Nanobody variants against hemolysin expression modulating protein

A tryptophan, the only one in the bacterial hemolysin expression modulating protein, sits in the largely helical site where this nanobody is modelled to bind. The same site presents exposed leucine and isoleucine side chains and several acidic residues. All structures here are computed, and each outcome is a predicted shift in binding that nobody has measured.

Target sequence: MLKSPKAESNLREVYLLKFRKCSTTETLDKVFERILDKLNDEGGAINEITSLNGAYDHRRAEIYMKKIYDKIPASVWSLIPDDI

Starting nanobody, numbered sequentially along the chain: QVQLQESGGGLVQPGGSLRLSCAASGFYLKRALMSWVRQAPGEGREWVSMIMNKGDFTYYADSVKGRFTIARDNVKNTLYLLMDSLKSDDTAVYYCARLQPEFDPSVSDEGNFVWGQGTQVTVSS

Computed backbone of the complex, before any changes:
Amino acid sequence: MLKSPKAESNLREVYLLKFRKCSTTETLDKVFERILDKLNDEGGAINEITSLNGAYDHRRAEIYMKKIYDKIPASVWSLIPDDI
Amino acid sequence: QVQLQESGGGLVQPGGSLRLSCAASGFYLKRALMSWVRQAPGEGREWVSMIMNKGDFTYYADSVKGRFTIARDNVKNTLYLLMDSLKSDDTAVYYCARLQPEFDPSVSDEGNFVWGQGTQVTVSS
Repeated sequence: MLKSPKAESNLREVYLLKFRKCSTTETLDKVFERILDKLNDEGGAINEITSLNGAYDHRRAEIYMKKIYDKIPASVWSLIPDDI
Repeated sequence: QVQLQESGGGLVQPGGSLRLSCAASGFYLKRALMSWVRQAPGEGREWVSMIMNKGDFTYYADSVKGRFTIARDNVKNTLYLLMDSLKSDDTAVYYCARLQPEFDPSVSDEGNFVWGQGTQVTVSS
């Protein structure tokens, strides 16, 4: 079931909208961990976990760059420290 | 560039144990969704375990729960899979994989991960 490209894209966007309510990485991390705990408890599907993580990485990059992106360019990813 | 190299596979008897390692470079494991994926001969890939940011959130396939433990050492930048109570059904090539931070929904799930070369685990009496 991991082959449905539009279903994963849609779910990632739902998570990203939730994360965009967070303006600091501290708050973002707490929300991310809360959602992940719930998925782990419920036996979340792989596409849910990967979509959640993708949205989280996207929002961390937005907070660092202080800019909203629809799709983060590769050149911007090279600027994001891995350990923030 | 992201690179992943697995090691620690081998031949083991049923009931035995192995520890797989995945050395990572080009990124910090601490921030990445990391996974172990296995592929048995003639079969598709099975996501065996995942570990999320901060190391406290883990996923295990039902087939390995209670027997396998995923762990990472952020100082050595190395991911581990501790495998106990091995069965013949665990025979496979085991891959370490990192979820890309910006996935492309037009490609397969495998295309959204960076993959290591794999390490063979054979459980045989």

At the start, the binder's CDR3 lies against target Trp77, Arg12 and Thr50. CDR2 covers a surface that includes target Asp29, Leu36 and Ile49, while CDR1 reaches target Asp82 and Asp83. Each step is compared with the parent, meaning the best design up to that point.

The first step pairs K54E in CDR2 with D109I in CDR3. Binder Lys54 forms a salt bridge with target Asp29, while binder Asp109 has no lasting contact. Predicted affinity falls sharply, and the parent stays. The variant cannot be placed on the target with confidence, so its contacts are unknown. A glutamate facing Asp29 would plausibly turn attraction into repulsion, but this step cannot separate the two mutations.

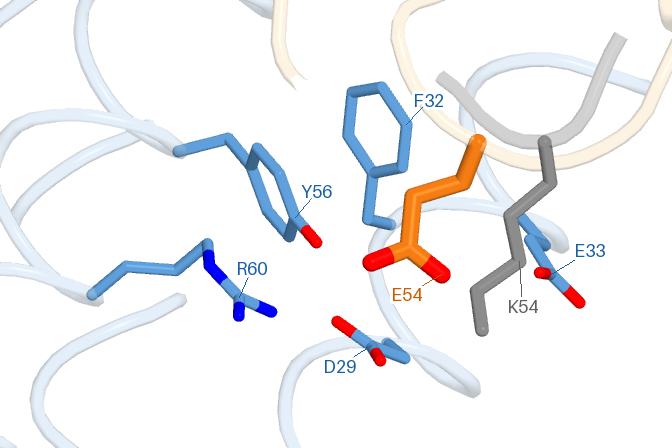
K54E laid onto the parent's pose, with the old side chain gray, the new one orange, and target residues including Asp29 and Glu33 blue. Each close-up shows one of several predicted models, with close polar atoms joined by dashes; only those that persist from model to model count as bonds in the text.

Next come M52V and G55R, both in CDR2. Binder Met52 rests against target Phe32, Leu36, Ile49 and Asn53, and binder Gly55 makes no regular contact. The pair comes out ahead in the prediction and is carried forward. Val52 keeps only Phe32 and Leu36, while Arg55 lies along target Glu33 and forms salt bridges with it and target Asp37. A positive charge suits this acidic helix face and may explain the gain, although the smaller valine could also contribute.

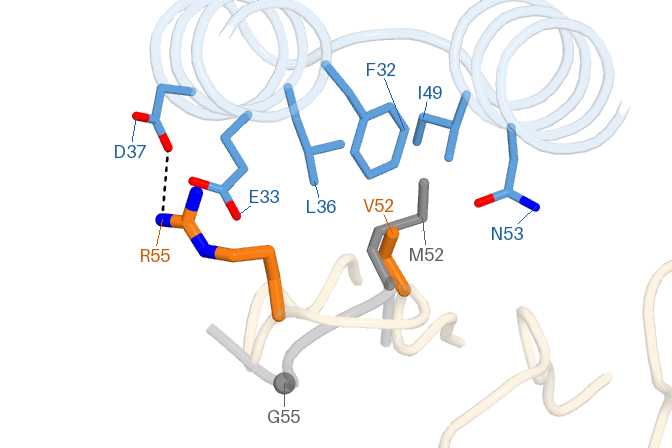
M52V and G55R beside target Phe32, Glu33, Leu36 and Asp37.

In CDR3, L99T is combined with F103H. Binder Leu99 touches target Thr50 and Asn53, and binder Phe103 touches target Arg12 and Thr50. The predicted effect is negative, so neither is kept. Thr99 has no stable partner, His103 only grazes Arg12, and binder Phe113 loses Thr50, though binder Lys54 picks up target Phe32. Two more polar side chains probably thin the hydrophobic cover over Thr50, with the share of each unresolved here.

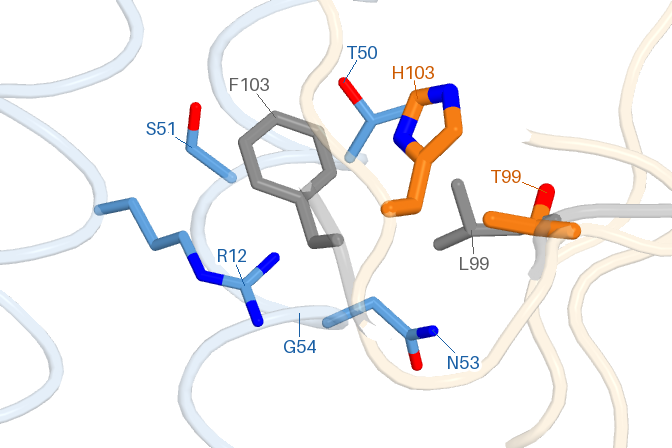
L99T and F103H with target Arg12, Thr50 and Asn53.

N53G removes the side chain of the binder's own Asn53, a CDR2 residue that brushes target Phe32, Asn53 and Tyr56. Predicted affinity rises, and this variant becomes the parent. Gly53 retains a faint contact with Phe32, and binder Arg31 stops packing against target Asp82. These contacts do not explain the improvement. Glycine may let the loop adopt a backbone shape that is awkward for other residues.

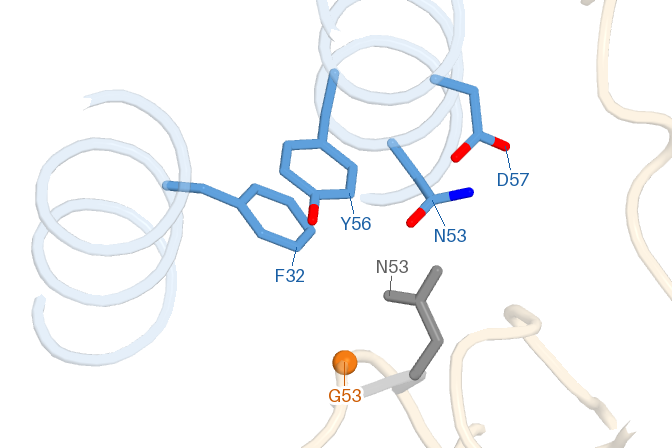
The binder's N53G mutation near target Phe32, Asn53 and Tyr56.

F57I exchanges a CDR2 ring for a branched aliphatic side chain. In the parent, binder Phe57 lies across target Glu33, Leu36 and Asp37. The variant comes out behind in the prediction and is set aside. Ile57 holds Leu36 and reaches target Asn40 but leaves both acidic residues, even as binder Arg55 gains a salt bridge to Asp37. A flat ring seems to cover this stretch of helix better.

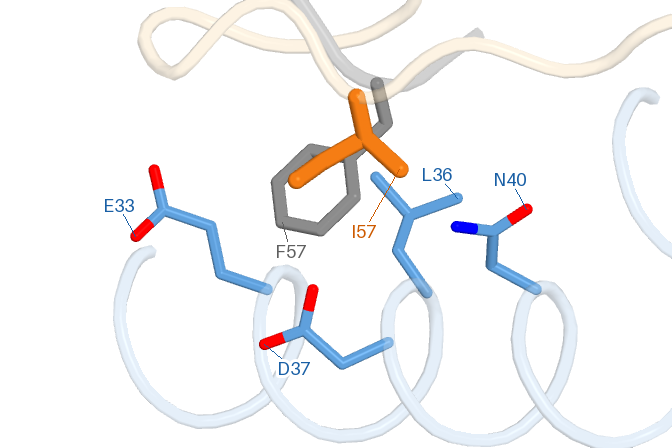
F57I against target Glu33, Leu36, Asp37 and Asn40.

V52F enlarges binder Val52, whose contact in the current parent is target Leu36. The predicted effect is strongly negative, and valine remains. Phe52 touches both Leu36 and target Ile49, but binder Leu33 loses Ile49, and binder Arg31 loses its hydrogen bonds to target Tyr56 and the backbone of target Ile84. The rigid ring probably crowds the space between the proteins and disturbs CDR1, so a local gain in contact comes at a wider cost.

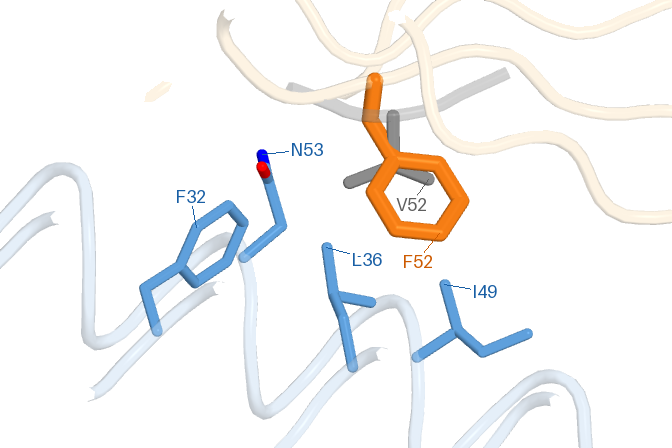
V52F among target Phe32, Leu36, Ile49 and Asn53.

F57Y adds a hydroxyl to the binder ring that spans target Glu33, Leu36 and Asp37. Predicted affinity is essentially unchanged, and the parent keeps phenylalanine. Tyr57 preserves that packing and adds a hydrogen bond to Asp37, while the backbone of binder Tyr28 loses one to target Asp82. The ring appears to be what matters. A new hydrogen bond often earns little when both partners could bond to water instead.

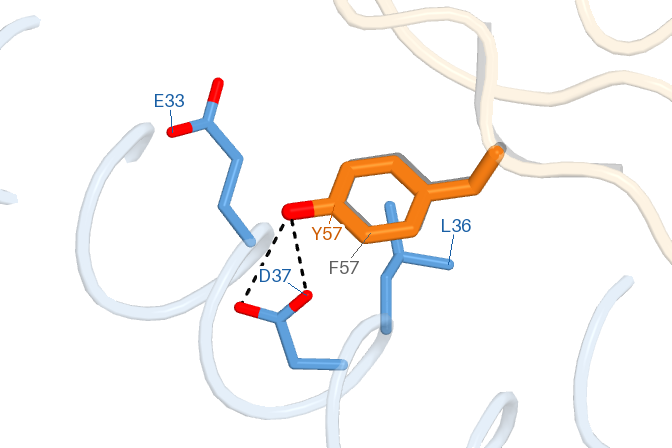
F57Y alongside target Glu33, Leu36 and Asp37.

The neighbouring CDR2 mutation T58Y replaces a threonine that only skims target Asn40. Predicted affinity falls, and the mutation is dropped. Tyr58 settles against target Leu36, Leu39, Asn40 and Ile49, with hydrogen bonds to the backbone of Leu39 and Asn40. However, binder Phe57 comes away from target Glu33 and Asp37, and binder Tyr59 loses its hydrogen bond to the Leu36 backbone. The added ring likely competes for a surface its neighbours already use.

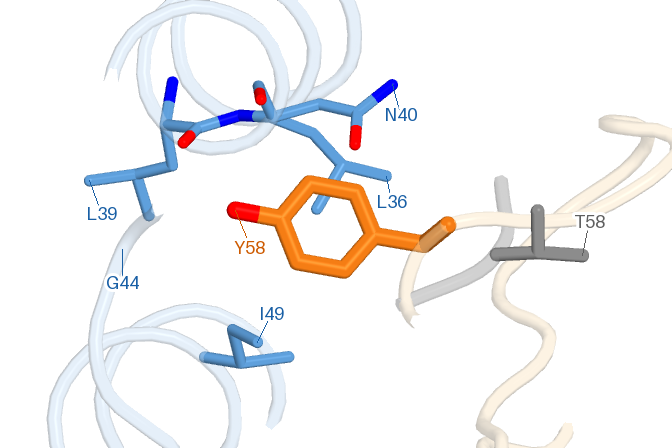
T58Y with target Leu36, Leu39, Asn40 and Ile49.

Another step joins F57L in CDR2 to L99I in CDR3. Binder Phe57 covers target Glu33, Leu36 and Asp37, and binder Leu99 meets target Thr50 and Asn53. Together they come out behind in the prediction, leaving the parent in place. Leu57 keeps only Leu36, and Ile99 only Thr50. Either loss could be responsible. Since both replacements are hydrophobic, the result suggests that shape matters as well as hydrophobicity.

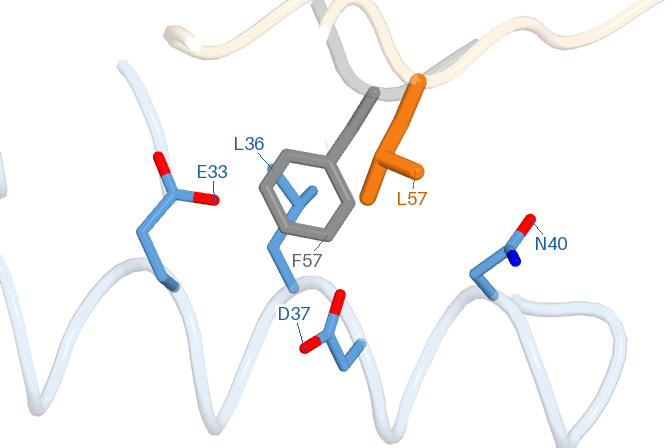
F57L near target Glu33, Leu36, Asp37 and Asn40.

F103W puts a larger ring where binder Phe103 contacts target Arg12 and Thr50. The predicted effect is neutral, and the mutation is not adopted. Trp103 stays on Arg12 and trades Thr50 for target Glu8. Binder Phe113 likewise leaves Thr50 for target Leu2, and binder Asp109 gains contacts with Leu2 and the backbone of target Lys3. The gains and losses in CDR3 seem roughly to cancel.

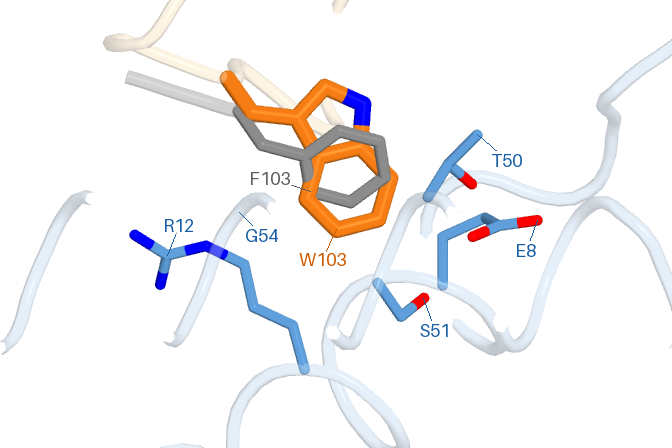
F103W beside target Glu8, Arg12 and Thr50.

G53A adds a methyl group to binder Gly53, which sits just within reach of target Phe32. Predicted affinity falls steeply, so glycine stays. Ala53 makes no persistent contact, and hydrogen bonds from binder Tyr28, Arg31 and Tyr59 to the target disappear. Both alanine and the larger asparagine trail glycine, with alanine further back, so size alone is a poor explanation. A backbone preference that affects how the nearby loops sit is more plausible.

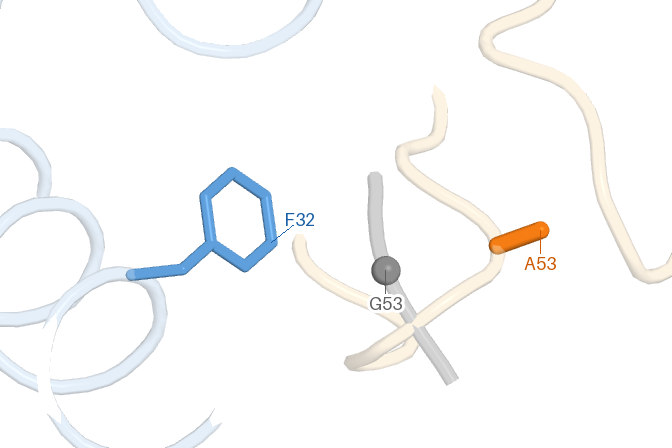
G53A next to target Phe32.

R55N and Y59S shorten two CDR2 side chains at once. Binder Arg55 has a salt bridge with target Glu33, and binder Tyr59 lies against target Leu36, Leu39, Asn40 and Ile49 while hydrogen bonding to the Leu36 backbone. This variant comes out far behind in the prediction and is discarded. Asn55 hardly reaches Glu33, and Ser59 has no dependable contact. Losing a charge pair along with a broad aromatic contact probably accounts for the drop, in unknown proportions.

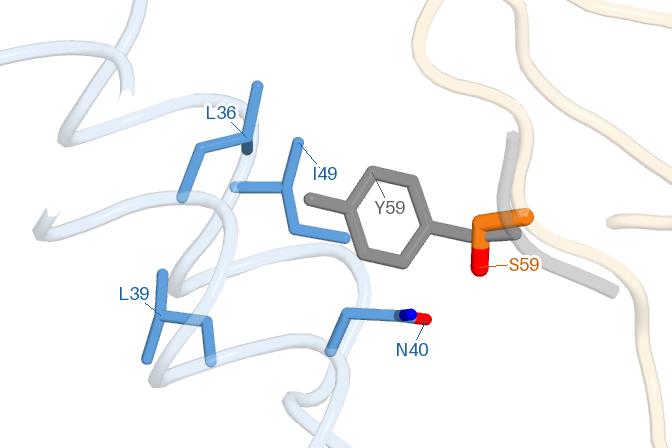
Y59S with target Leu36, Leu39, Asn40 and Ile49.

D109I now appears alone, at a CDR3 position where the parent's aspartate has no settled contact with the target. The predicted effect is positive, and the variant becomes the parent. Ile109 nestles against target Pro5, Ile46 and Asn47, and binder framework residue Asp62 gains contact with target Met1. Isoleucine appears to use a largely nonpolar patch that aspartate leaves uncovered. This also points to K54E as the likely cause of the first step's loss, although the parent has changed since then.

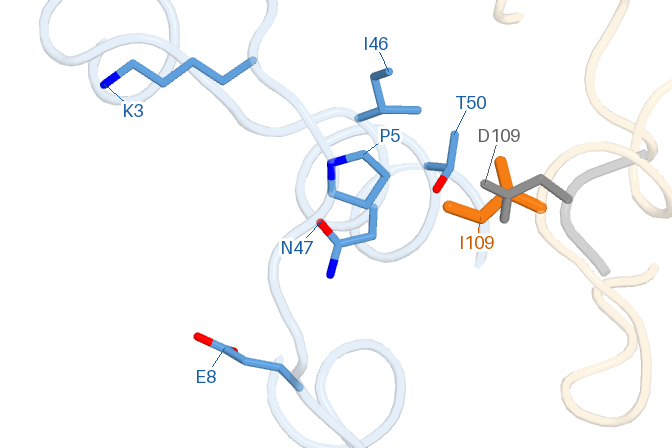
D109I near target Pro5, Ile46 and Asn47.

R31F in CDR1 is paired with Y59K in CDR2. Binder Arg31 forms a salt bridge with target Asp29 and hydrogen bonds to target Tyr56 and the Ile84 backbone, while lying against the like charge of target Arg60. Binder Tyr59 covers target Leu2, Leu36, Leu39, Asn40 and Ile49. Predicted affinity falls, and the parent is retained. The nanobody shifts on the target, with Phe31 against target Asp82 and Asp83, and Lys59 touching Ile49 and bonding to the backbone of target Gly44. Any relief of repulsion near Arg60 is apparently outweighed, but neither mutation can be singled out.

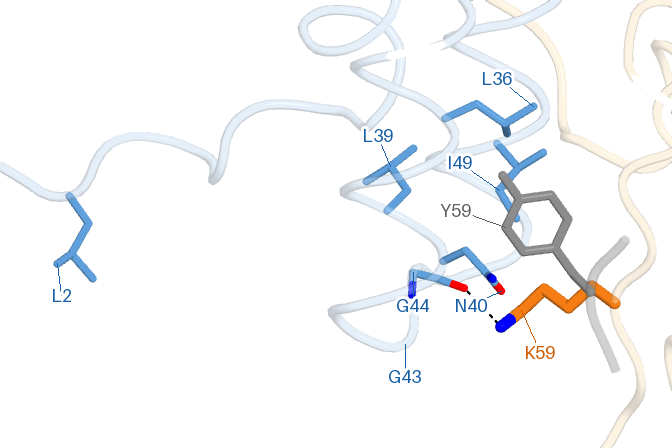
Y59K among target Leu36, Leu39, Asn40, Gly44 and Ile49.

F103H is then made by itself, replacing the binder ring that meets target Arg12 and Thr50. The variant comes out about level in the prediction, and phenylalanine is kept. His103 hydrogen bonds to Arg12 and sits against it and target Ser51 and Gly54, which may make up for leaving Thr50. This tolerance makes L99T the likelier cause of the earlier loss with that pair, allowing for the different parent.

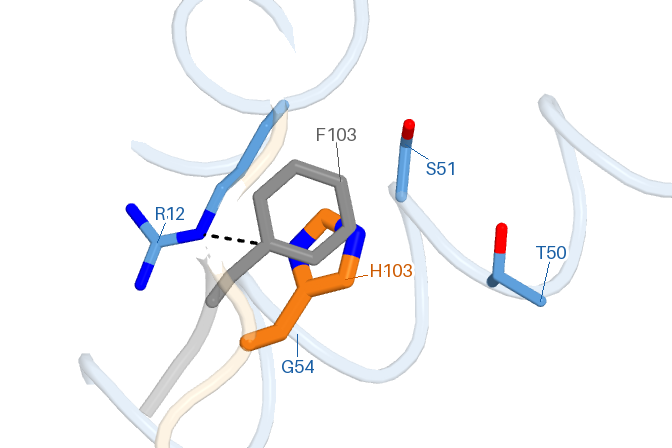
F103H with target Arg12, Thr50, Ser51 and Gly54.

Y28T places a small polar residue in CDR1, where binder Tyr28 leans on target Asp82 and Asp83. Predicted affinity scarcely moves, and the parent stands. Thr28 gives up Asp83 but stays against Asp82 and hydrogen bonds to it. This acidic loop near the target's C-terminus seems about as well served by a short hydrogen bond donor as by a large ring.

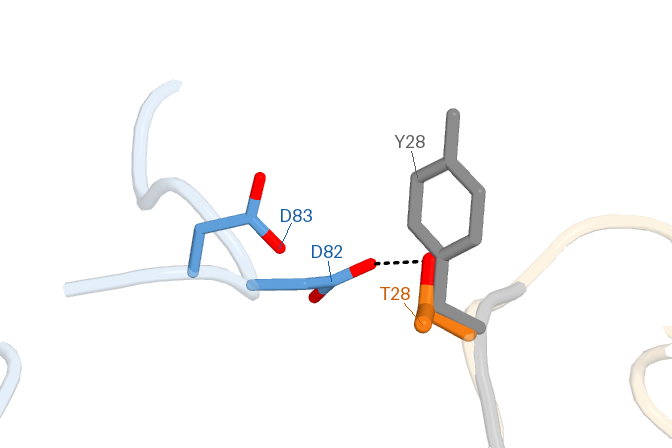
Y28T beside target Asp82 and Asp83.

The best design of the series carries M52V, N53G, G55R and D109I. It comes out far ahead of the starting nanobody in the prediction, and its interface is modelled with confidence.

Its sequence: QVQLQESGGGLVQPGGSLRLSCAASGFYLKRALMSWVRQAPGEGREWVSMIVGKRDFTYYADSVKGRFTIARDNVKNTLYLLMDSLKSDDTAVYYCARLQPEFDPSVSIEGNFVWGQGTQVTVSS

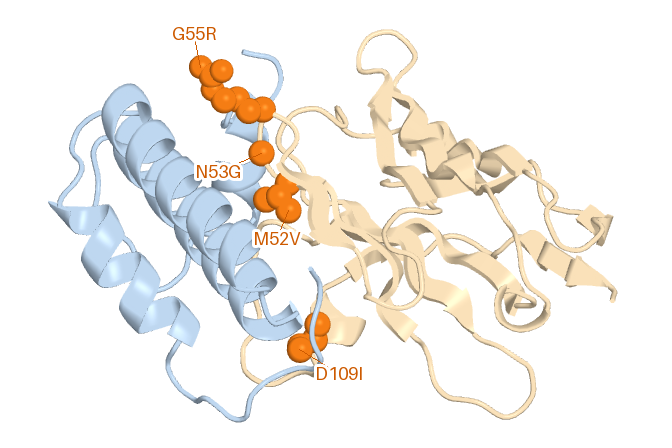
The whole final complex, with the target pale blue, the binder pale orange and the side chains that differ from the start as orange spheres.

The predictions favor a binder whose CDR2 matches both the charge and the shape of the target surface from Asp29 to Asn40. That means positive side chains at binder positions 54 and 55, facing target Asp29 and Glu33, a phenylalanine or tyrosine at 57, and a tyrosine at 59 over target Leu36, Leu39 and Ile49. They also favor a compact valine at binder position 52, glycine at 53, and a hydrophobic residue at 109 for the patch around target Pro5 and Ile46. Binder Arg31 and Leu99 look worth keeping, though the case for them, as for positions 54, 55 and 59, rests on paired mutations.

Binder position 103 accepts each of the rings tried and position 28 accepts threonine, with little predicted change. The predictions argue against a side chain at binder position 53, a bulky ring at 52 or 58, an aliphatic residue at 57 and, probably, an acid at 54. Added contact is worth pursuing only where it leaves the neighbouring binder residues seated on the target.